# A Nanobody Interface with a LytTr Domain

An aspartate on one helix of the target, a LytTr DNA-binding domain protein from Prevotellaceae, lay surrounded by side chains from the CDR3 loop of a designed nanobody.

Target sequence: MENKLCFSVYGELYVVDLDRMLYFEADDHYTHVYYSSGTHFMIPFGLAKVEAALSNKGRAGDAFLRLGRKYIVNIRRVFHVNAVKQVAVLADDHGTNYTLRLPKPVLRMLMEDISGKPQITTTQS

Starting nanobody: QVQLVESGGALVQPGGSLRLSCAASGFTFSTSSMDWYRQAPGKEREWVAGISYFDSVISYEDSVKGRFTISRDDARNTVYLQMNSLKPEDTAVYYCAKRYYSGNFESYFNWGQGTQVTVSS

Backbone model:
Amino acid sequence: MENKLCFSVYGELYVVDLDRMLYFEADDHYTHVYYSSGTHFMIPFGLAKVEAALSNKGRAGDAFLRLGRKYIVNIRRVFHVNAVKQVAVLADDHGTNYTLRLPKPVLRMLMEDISGKPQITTTQS
Amino acid sequence: QVQLVESGGALVQPGGSLRLSCAASGFTFSTSSMDWYRQAPGKEREWVAGISYFDSVISYEDSVKGRFTISRDDARNTVYLQMNSLKPEDTAVYYCAKRYYSGNFESYFNWGQGTQVTVSS
């Protein structure tokens, strides 16, 4: 059971424990790693490299969803999604909420992916 | 509702090439990450390649890296898999897939019916 991402760069090894993940946040060529414990650190790799590594983790990586350019979230930690207010809210192990601001199309995709239903059920016709 | 239709599978000789296509409908394709999987006889379905949306992040399983190329055409709601330098070990049914989550946030996939690729001497 390999639920860890490992990133190597010249004499360094960064180990990210996927079982503890809350979300990743892009910062130019770096990525912020937020654990559900509240621990936060940075890795010197961009979000695209993190996403590629997650795709190669099979079932362990499937819980992680790219949300726009800025975030990859652990879907199991999503607490609330509000497309009208343009937010997704995650909660850590201590009940602290993390509000991520996202475009409506990204949030509609998130809602569709979680519910398995298109987000067009309320129409005027 | 969700439909994924793979095509392009064939019988080819080792070293040959094939291009697989997957036509998608029933969901918002332009904001969906898409994957190719394959299943050889008697084996579990295995991930082959993935392509995200937006700035299209691409990834490959190690054994196909350098030989396979995934791409997408959002205007045509289609994902492609260009397969070069085919080997007998690439023989499988190839599926494109769209990931969803259950009410318990366990992932599941909508699959196409698959397209057979056979590489034989």

That aspartate was Asp62 (both chains are numbered sequentially, without an antibody scheme). The binder's CDR3 also reached target Ile75, Arg76, Asp113 and Ile114. CDR2 covered the target's Ala48–Ala52 helix and the backbone of Arg66 and Gly68, while CDR1 met target Met109.

All structures and outcomes described here were computed, not measured. Each mutant was made from the current lead, the best design up to that point, and compared with it.

## The CDR2 contacts and the tip of CDR3

Following Val57→Ala, the nanobody was predicted to bind more weakly than the starting design. Valine had rested against target Ala48, Glu51 and Ala52, and the mutant could not be placed reliably. Alanine was probably too short to cover this helical surface.

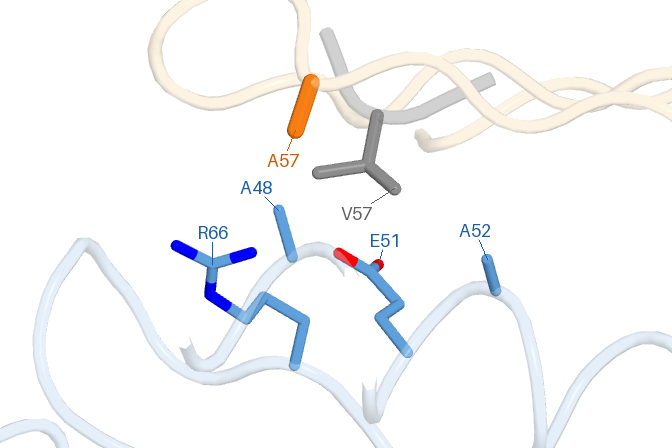
Val57→Ala, with the old side chain in gray, the new one in orange, and target Ala48, Glu51, Ala52 and Arg66 in blue. Only one of the repeated predictions is pictured each time, with dashes for its possible hydrogen bonds; the description keeps to bonds found in a majority of the models.

When Ser102→Arg was assessed, the mutant underperformed the current lead in the predictions. Serine had only grazed target Ile114, and no dependable complex emerged with arginine. So slight a contact did not explain the loss, although a long, charged side chain may have suited the loop poorly.

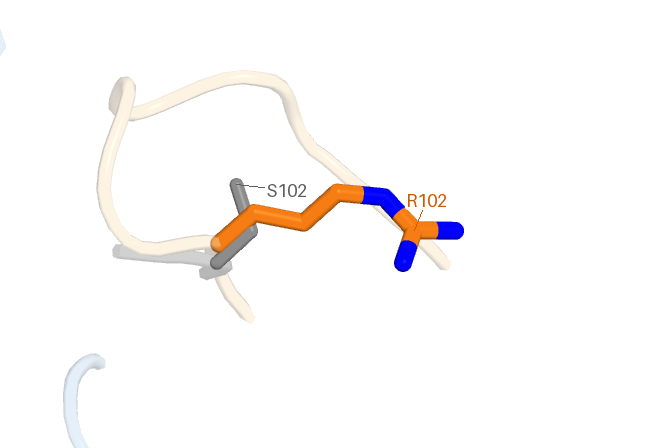
Ser102→Arg, with no target residue near enough to be drawn.

The mutant with Tyr53→Phe and Phe105→Met was a weaker predicted binder than the current lead. Tyr53 had hydrogen-bonded to the target backbone at Arg66 and Gly68 and touched Met109, while Phe105 had lain against target Ile75, Arg76 and Ile114. The new arrangement was uncertain. Phenylalanine lacks the hydroxyl needed for those bonds, but either substitution could have been responsible.

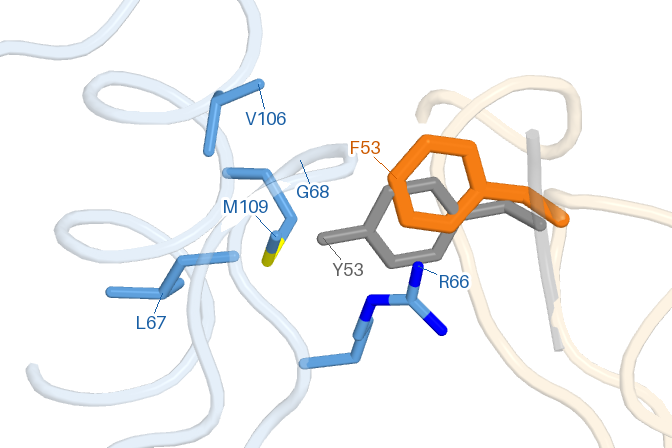
Tyr53→Phe laid onto the earlier pose, near target Arg66, Gly68 and Met109.

After Val57→Thr, predicted binding was weaker. No reliable model showed whether valine's contacts with target Ala48, Glu51 and Ala52 survived. Threonine has nearly the same shape but exchanges a methyl group for a hydroxyl. Together with the alanine mutant, this suggested that the position needed both sufficient size and a nonpolar surface.

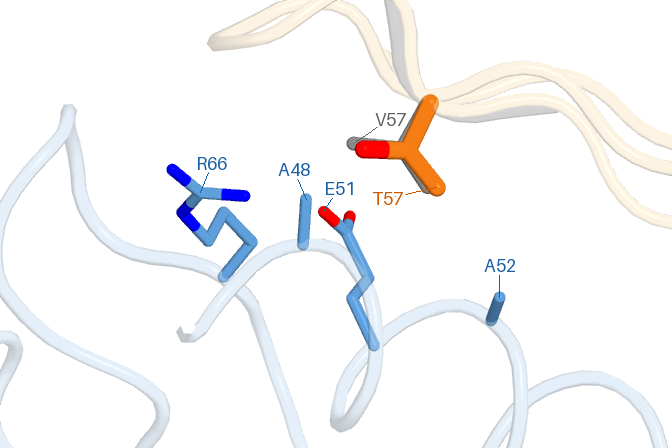
Val57→Thr laid onto the earlier pose, beside target Ala48, Glu51 and Ala52.

On assessment of Phe105→Leu, the mutant was predicted to outperform the current lead by a wide margin, and it took its place. Leucine kept the contacts with target Arg76 and Ile114 but lost Ile75 in this model, and binder Ser107 lost its hydrogen bond to target Asp62. The contacts therefore did not explain the gain. A smaller, branched side chain may simply have fitted better than a flat ring.

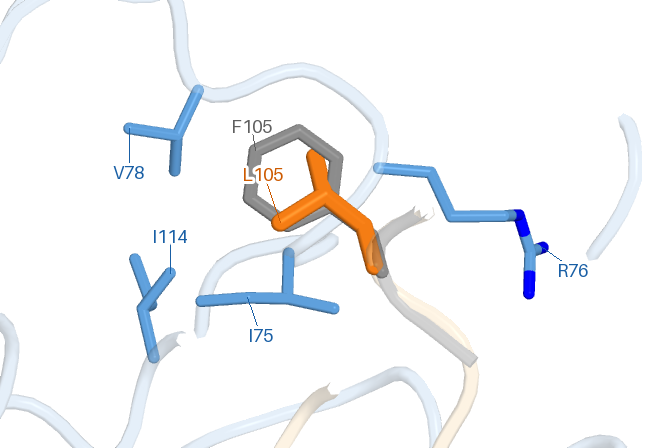
Phe105→Leu among target Ile75, Arg76, Val78 and Ile114.

## CDR1 and the neighboring loops

The mutant carrying Thr31→Met and Ile58→Lys was a stronger predicted binder, and both substitutions were carried forward. Threonine had contacted target Met109, whereas methionine also reached Pro105 and Val106. Binder position 58 only brushed target Ala52 before and after, and binder Val57 lost contact with target Glu51. Wider coverage of a nonpolar patch was a plausible cause, though neither substitution was tested alone.

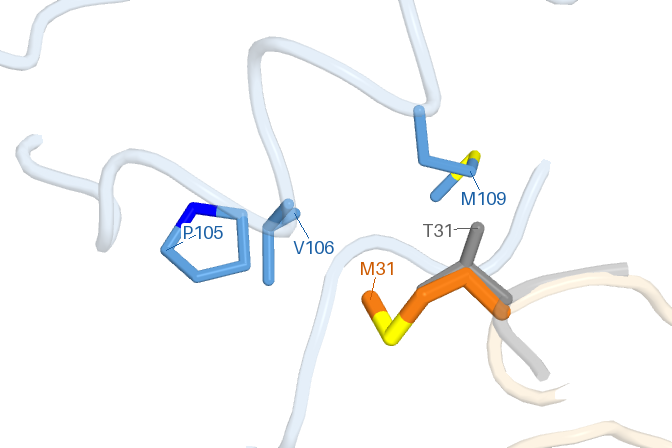
Thr31→Met beside target Pro105, Val106 and Met109.

Following Phe27→Leu and Arg99→Asp, the nanobody was expected to bind far more weakly. Phe27 had made only glancing contact with target Glu112. Arg99, however, had lain against target Asp62, formed a salt bridge with it, and hydrogen-bonded to the backbone of Asp62 and Phe64. The mutant gave no trustworthy complex. Placing one carboxylate near another probably introduced repulsion, although Leu27 may also have contributed.

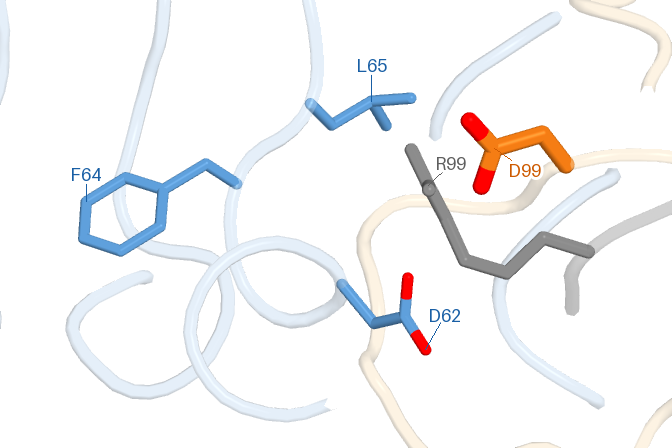
Arg99→Asp laid onto the earlier pose, near target Asp62, Phe64 and Leu65.

Met31→Val and Val57→Tyr were assessed together, and the mutant fell far below the current lead in the predictions. Met31 had covered target Pro105, Val106 and Met109, and Val57 had met target Ala48 and Ala52. The new contacts could not be established. Valine may have lacked methionine's reach, tyrosine may have crowded the helix, or both.

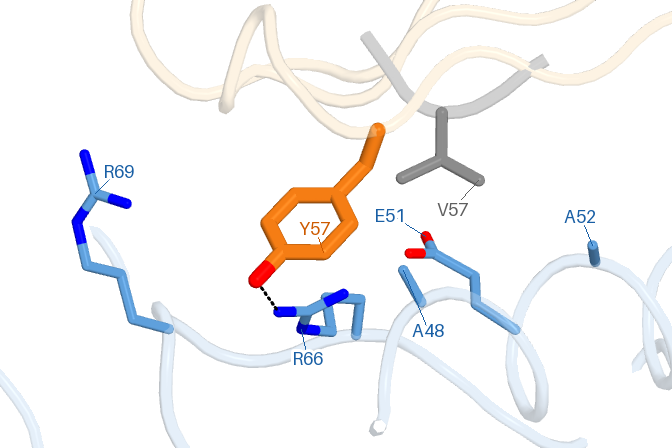
Val57→Tyr with target Ala48, Glu51, Ala52, Arg66 and Arg69.

With Arg99→Thr and Glu106→Met, the nanobody was a far weaker predicted binder. The original residues had formed salt bridges with target Asp62 and Arg76, respectively, and Arg99 had also bonded to the target backbone. The mutant's position was unresolved, but neither neutral replacement could form an ion pair. Lost charge complementarity was a likely cause, with the share of each substitution unknown.

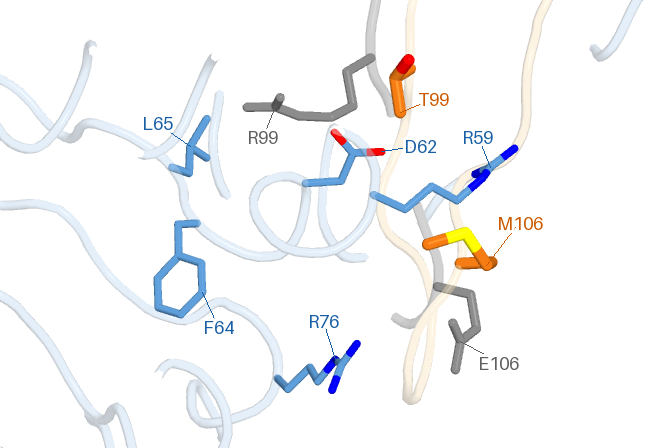
Arg99→Thr and Glu106→Met near target Asp62, Phe64 and Arg76.

After Phe27→Ile and Tyr101→Asn, computed binding was much weaker. Phe27 had scarcely reached target Glu112. Tyr101 had nestled against target Ile75, Asp113 and Ile114, bonding through its hydroxyl to the Asp62 backbone and through its main chain to that of Asp113. No convincing complex was obtained. A small, polar asparagine probably could not replace the ring, although its effect was not isolated.

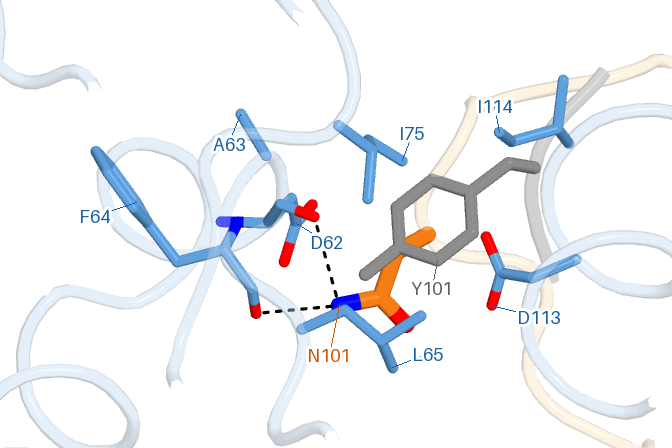
Tyr101→Asn near target Asp62, Ile75, Asp113 and Ile114.

When Met31→Tyr and Tyr53→Arg were assessed, the mutant was predicted to underperform the current lead severely. Both original residues had touched target Met109, with Met31 extending to target Pro105 and Val106 and Tyr53 bonding to the target backbone at Arg66 and Gly68. Their replacements could not be located with confidence. A bulky ring at position 31 may have fitted poorly, or target Arg66 may have repelled the new arginine.

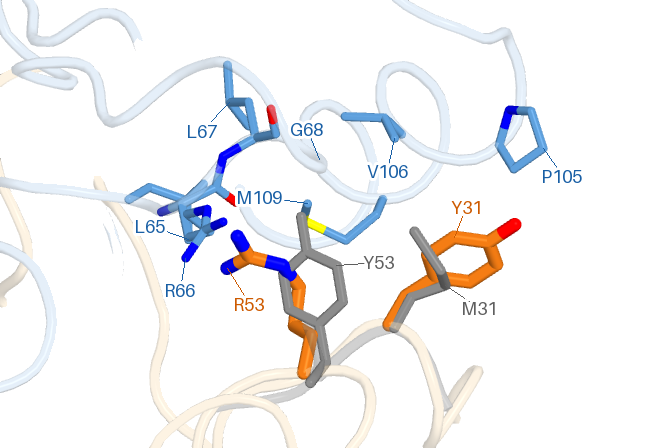
Tyr53→Arg and Met31→Tyr laid onto the earlier pose, near target Arg66, Gly68, Pro105, Val106 and Met109.

The Ser33→Tyr mutant was a much weaker predicted binder than the current lead. Serine had only skimmed target Glu51, and the tyrosine mutant had no well-defined binding mode. The large ring probably lacked room, which suggested that even a position making little contact could be restricted in size.

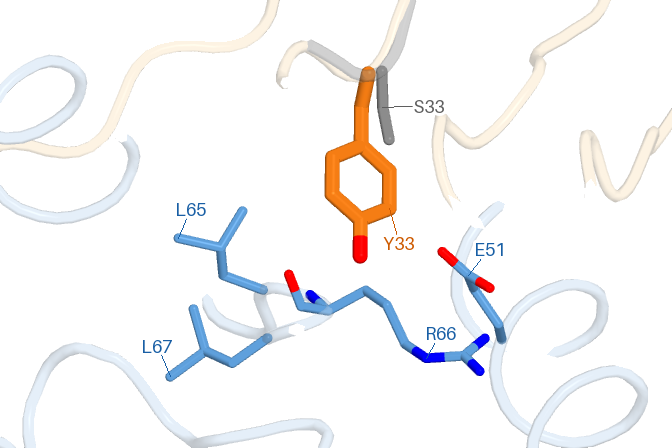
Ser33→Tyr laid onto the earlier pose, near target Glu51, Leu65, Arg66 and Leu67.

## CDR3 around target Asp62

Following Arg99→Ile, the nanobody was predicted to bind far more weakly. No reliable complex resulted, and an isoleucine side chain could supply neither the salt bridge to target Asp62 nor the bonds to the backbone of Asp62 and Phe64. This single substitution isolated position 99 and implied that nonpolar bulk could not replace arginine's long, polar side chain.

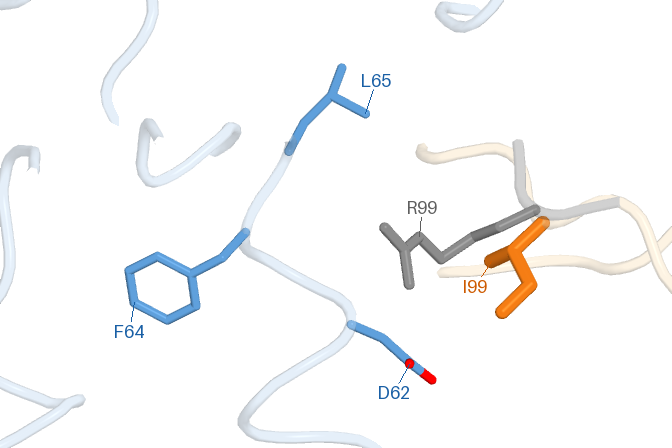
Arg99→Ile laid onto the earlier pose, near target Asp62, Phe64 and Leu65.

Assessed together, Ser102→Gly and Ser107→Pro gave a mutant predicted to outperform the current lead, and both were retained. Where Ser102 had grazed target Ile114, glycine lightly touched the stretch from Asp113 to Gly116. Proline kept the contact with target Asp62. Elsewhere, binder Tyr101 gained contacts with target Ala63 and Leu65, and binder Ser52 formed a hydrogen bond to target Glu51. Glycine permits unusual backbone angles and proline restricts them, so the pair may have helped CDR3 settle into a better shape.

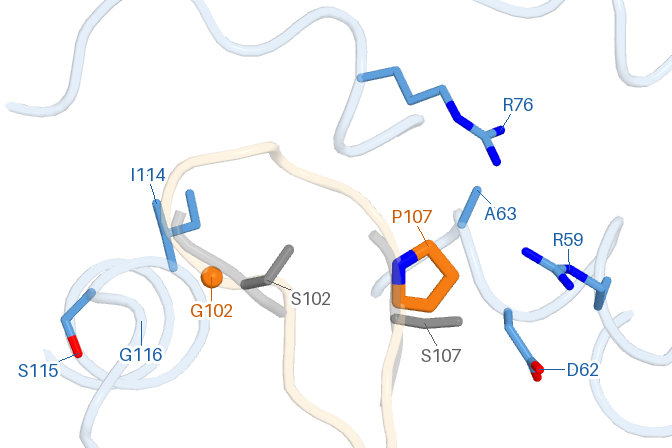
Ser107→Pro and Ser102→Gly near target Asp62, Ala63, Ile114, Ser115 and Gly116.

The mutant with Tyr101→Phe and Gly102→Ser was a comparable predicted binder, and the current lead was kept. Phenylalanine lost the hydrogen bond to the target's Asp62 backbone but preserved the other contacts, adding target Ile114 and a main-chain bond to Ser115. Ser102 again only brushed target Ile114, and binder Arg99 lost its salt bridge. Gains and losses may have balanced, suggesting that the ring at position 101 mattered more than its hydroxyl.

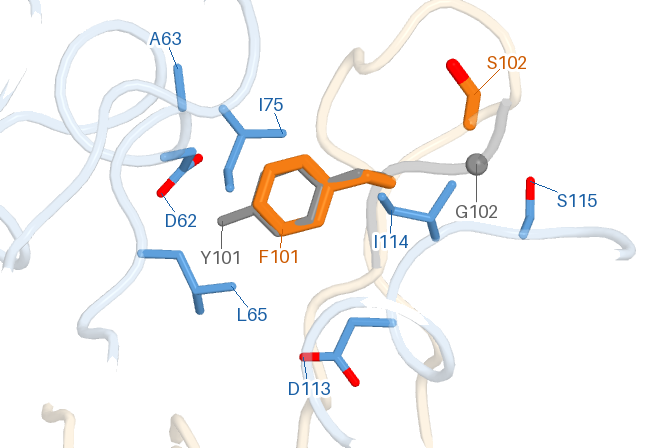
Tyr101→Phe and Gly102→Ser near target Asp62, Leu65, Ile75, Asp113, Ile114 and Ser115.

After Arg99→Gly, predicted binding was far weaker. Glycine removed the whole side chain that had engaged target Asp62 and Phe64, and the complex could not be modelled dependably. Because the preceding mutant had tolerated losing the salt bridge, arginine's packing and its bonds to the target backbone probably accounted for much of its value.

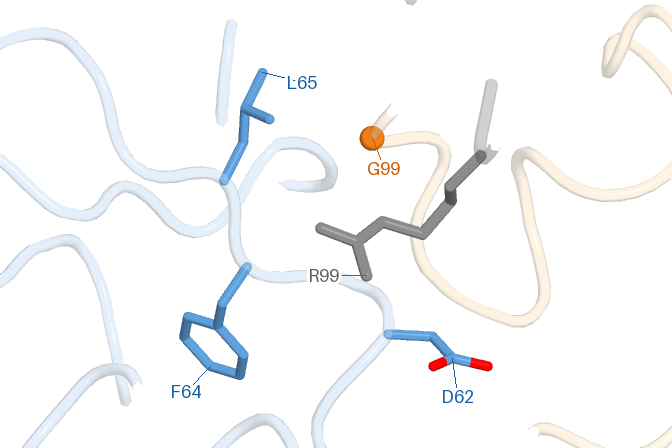
Arg99→Gly beside target Asp62, Phe64 and Leu65.

## The edges of the interface

With Ser59→Lys and Tyr108→His, the nanobody was a far weaker predicted binder than the current lead. Lysine kept serine's contact with target Ala52 and added Glu51, while histidine lost tyrosine's faint contact with target Gly116. Binder Ser52 no longer hydrogen-bonded to Glu51, and binder Trp47 and Tyr53 lost their packing against target Asn56 and Arg66, respectively. Despite its complementary charge, lysine may have disturbed its neighbors, though histidine's role could not be excluded.

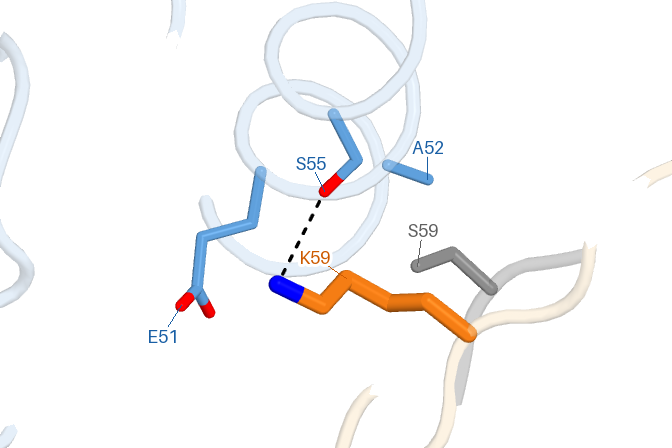
Ser59→Lys beside target Glu51, Ala52 and Ser55.

## The whole interface

The best design combined Thr31→Met, Ile58→Lys, Ser102→Gly, Phe105→Leu and Ser107→Pro. It was predicted to bind far better than the starting nanobody, and its interface was modelled with confidence.

Final nanobody: QVQLVESGGALVQPGGSLRLSCAASGFTFSMSSMDWYRQAPGKEREWVAGISYFDSVKSYEDSVKGRFTISRDDARNTVYLQMNSLKPEDTAVYYCAKRYYGGNLEPYFNWGQGTQVTVSS

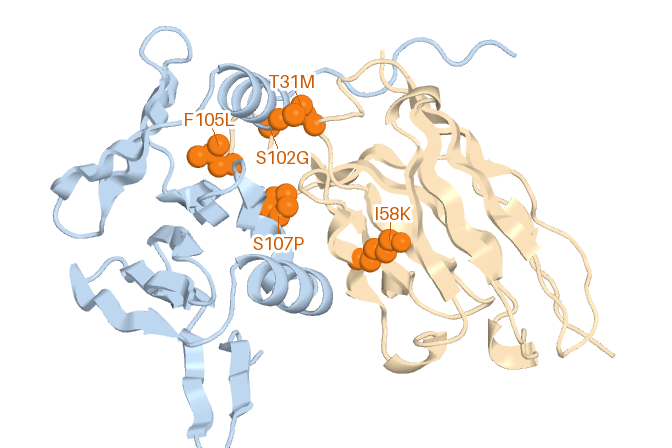
The final complex, with the target in pale blue, the binder in pale orange, and side chains that differ from the start as orange spheres.

The predictions favored a binder anchored by CDR3. Arg99 engaged target Asp62 and the nearby backbone, and an aromatic ring at position 101 covered target Ala63, Leu65 and Ile75. Leucine was preferred to phenylalanine at position 105, where it met target Ile75, Arg76 and Ile114 in the final model. Binder Lys98 and Glu106 paired with target Asp113 and Arg76, although neither was varied alone. Gly102 and Pro107 were favored as a pair.

Outside CDR3, the predictions favored a compact, nonpolar valine at position 57 against the target's Ala48 helix. Evidence from paired substitutions also supported methionine at position 31, beside target Val106 and Met109, and tyrosine at position 53, bonded to the target backbone at Arg66 and Gly68.

The predictions argued against replacing binder Arg99, shortening Val57 or making it polar, and introducing tyrosine at position 33 or arginine at 102. Less directly, they discouraged removing the ring at 101 or placing large side chains at 57 and 59. Where a small residue made little contact, keeping it small was the favored choice.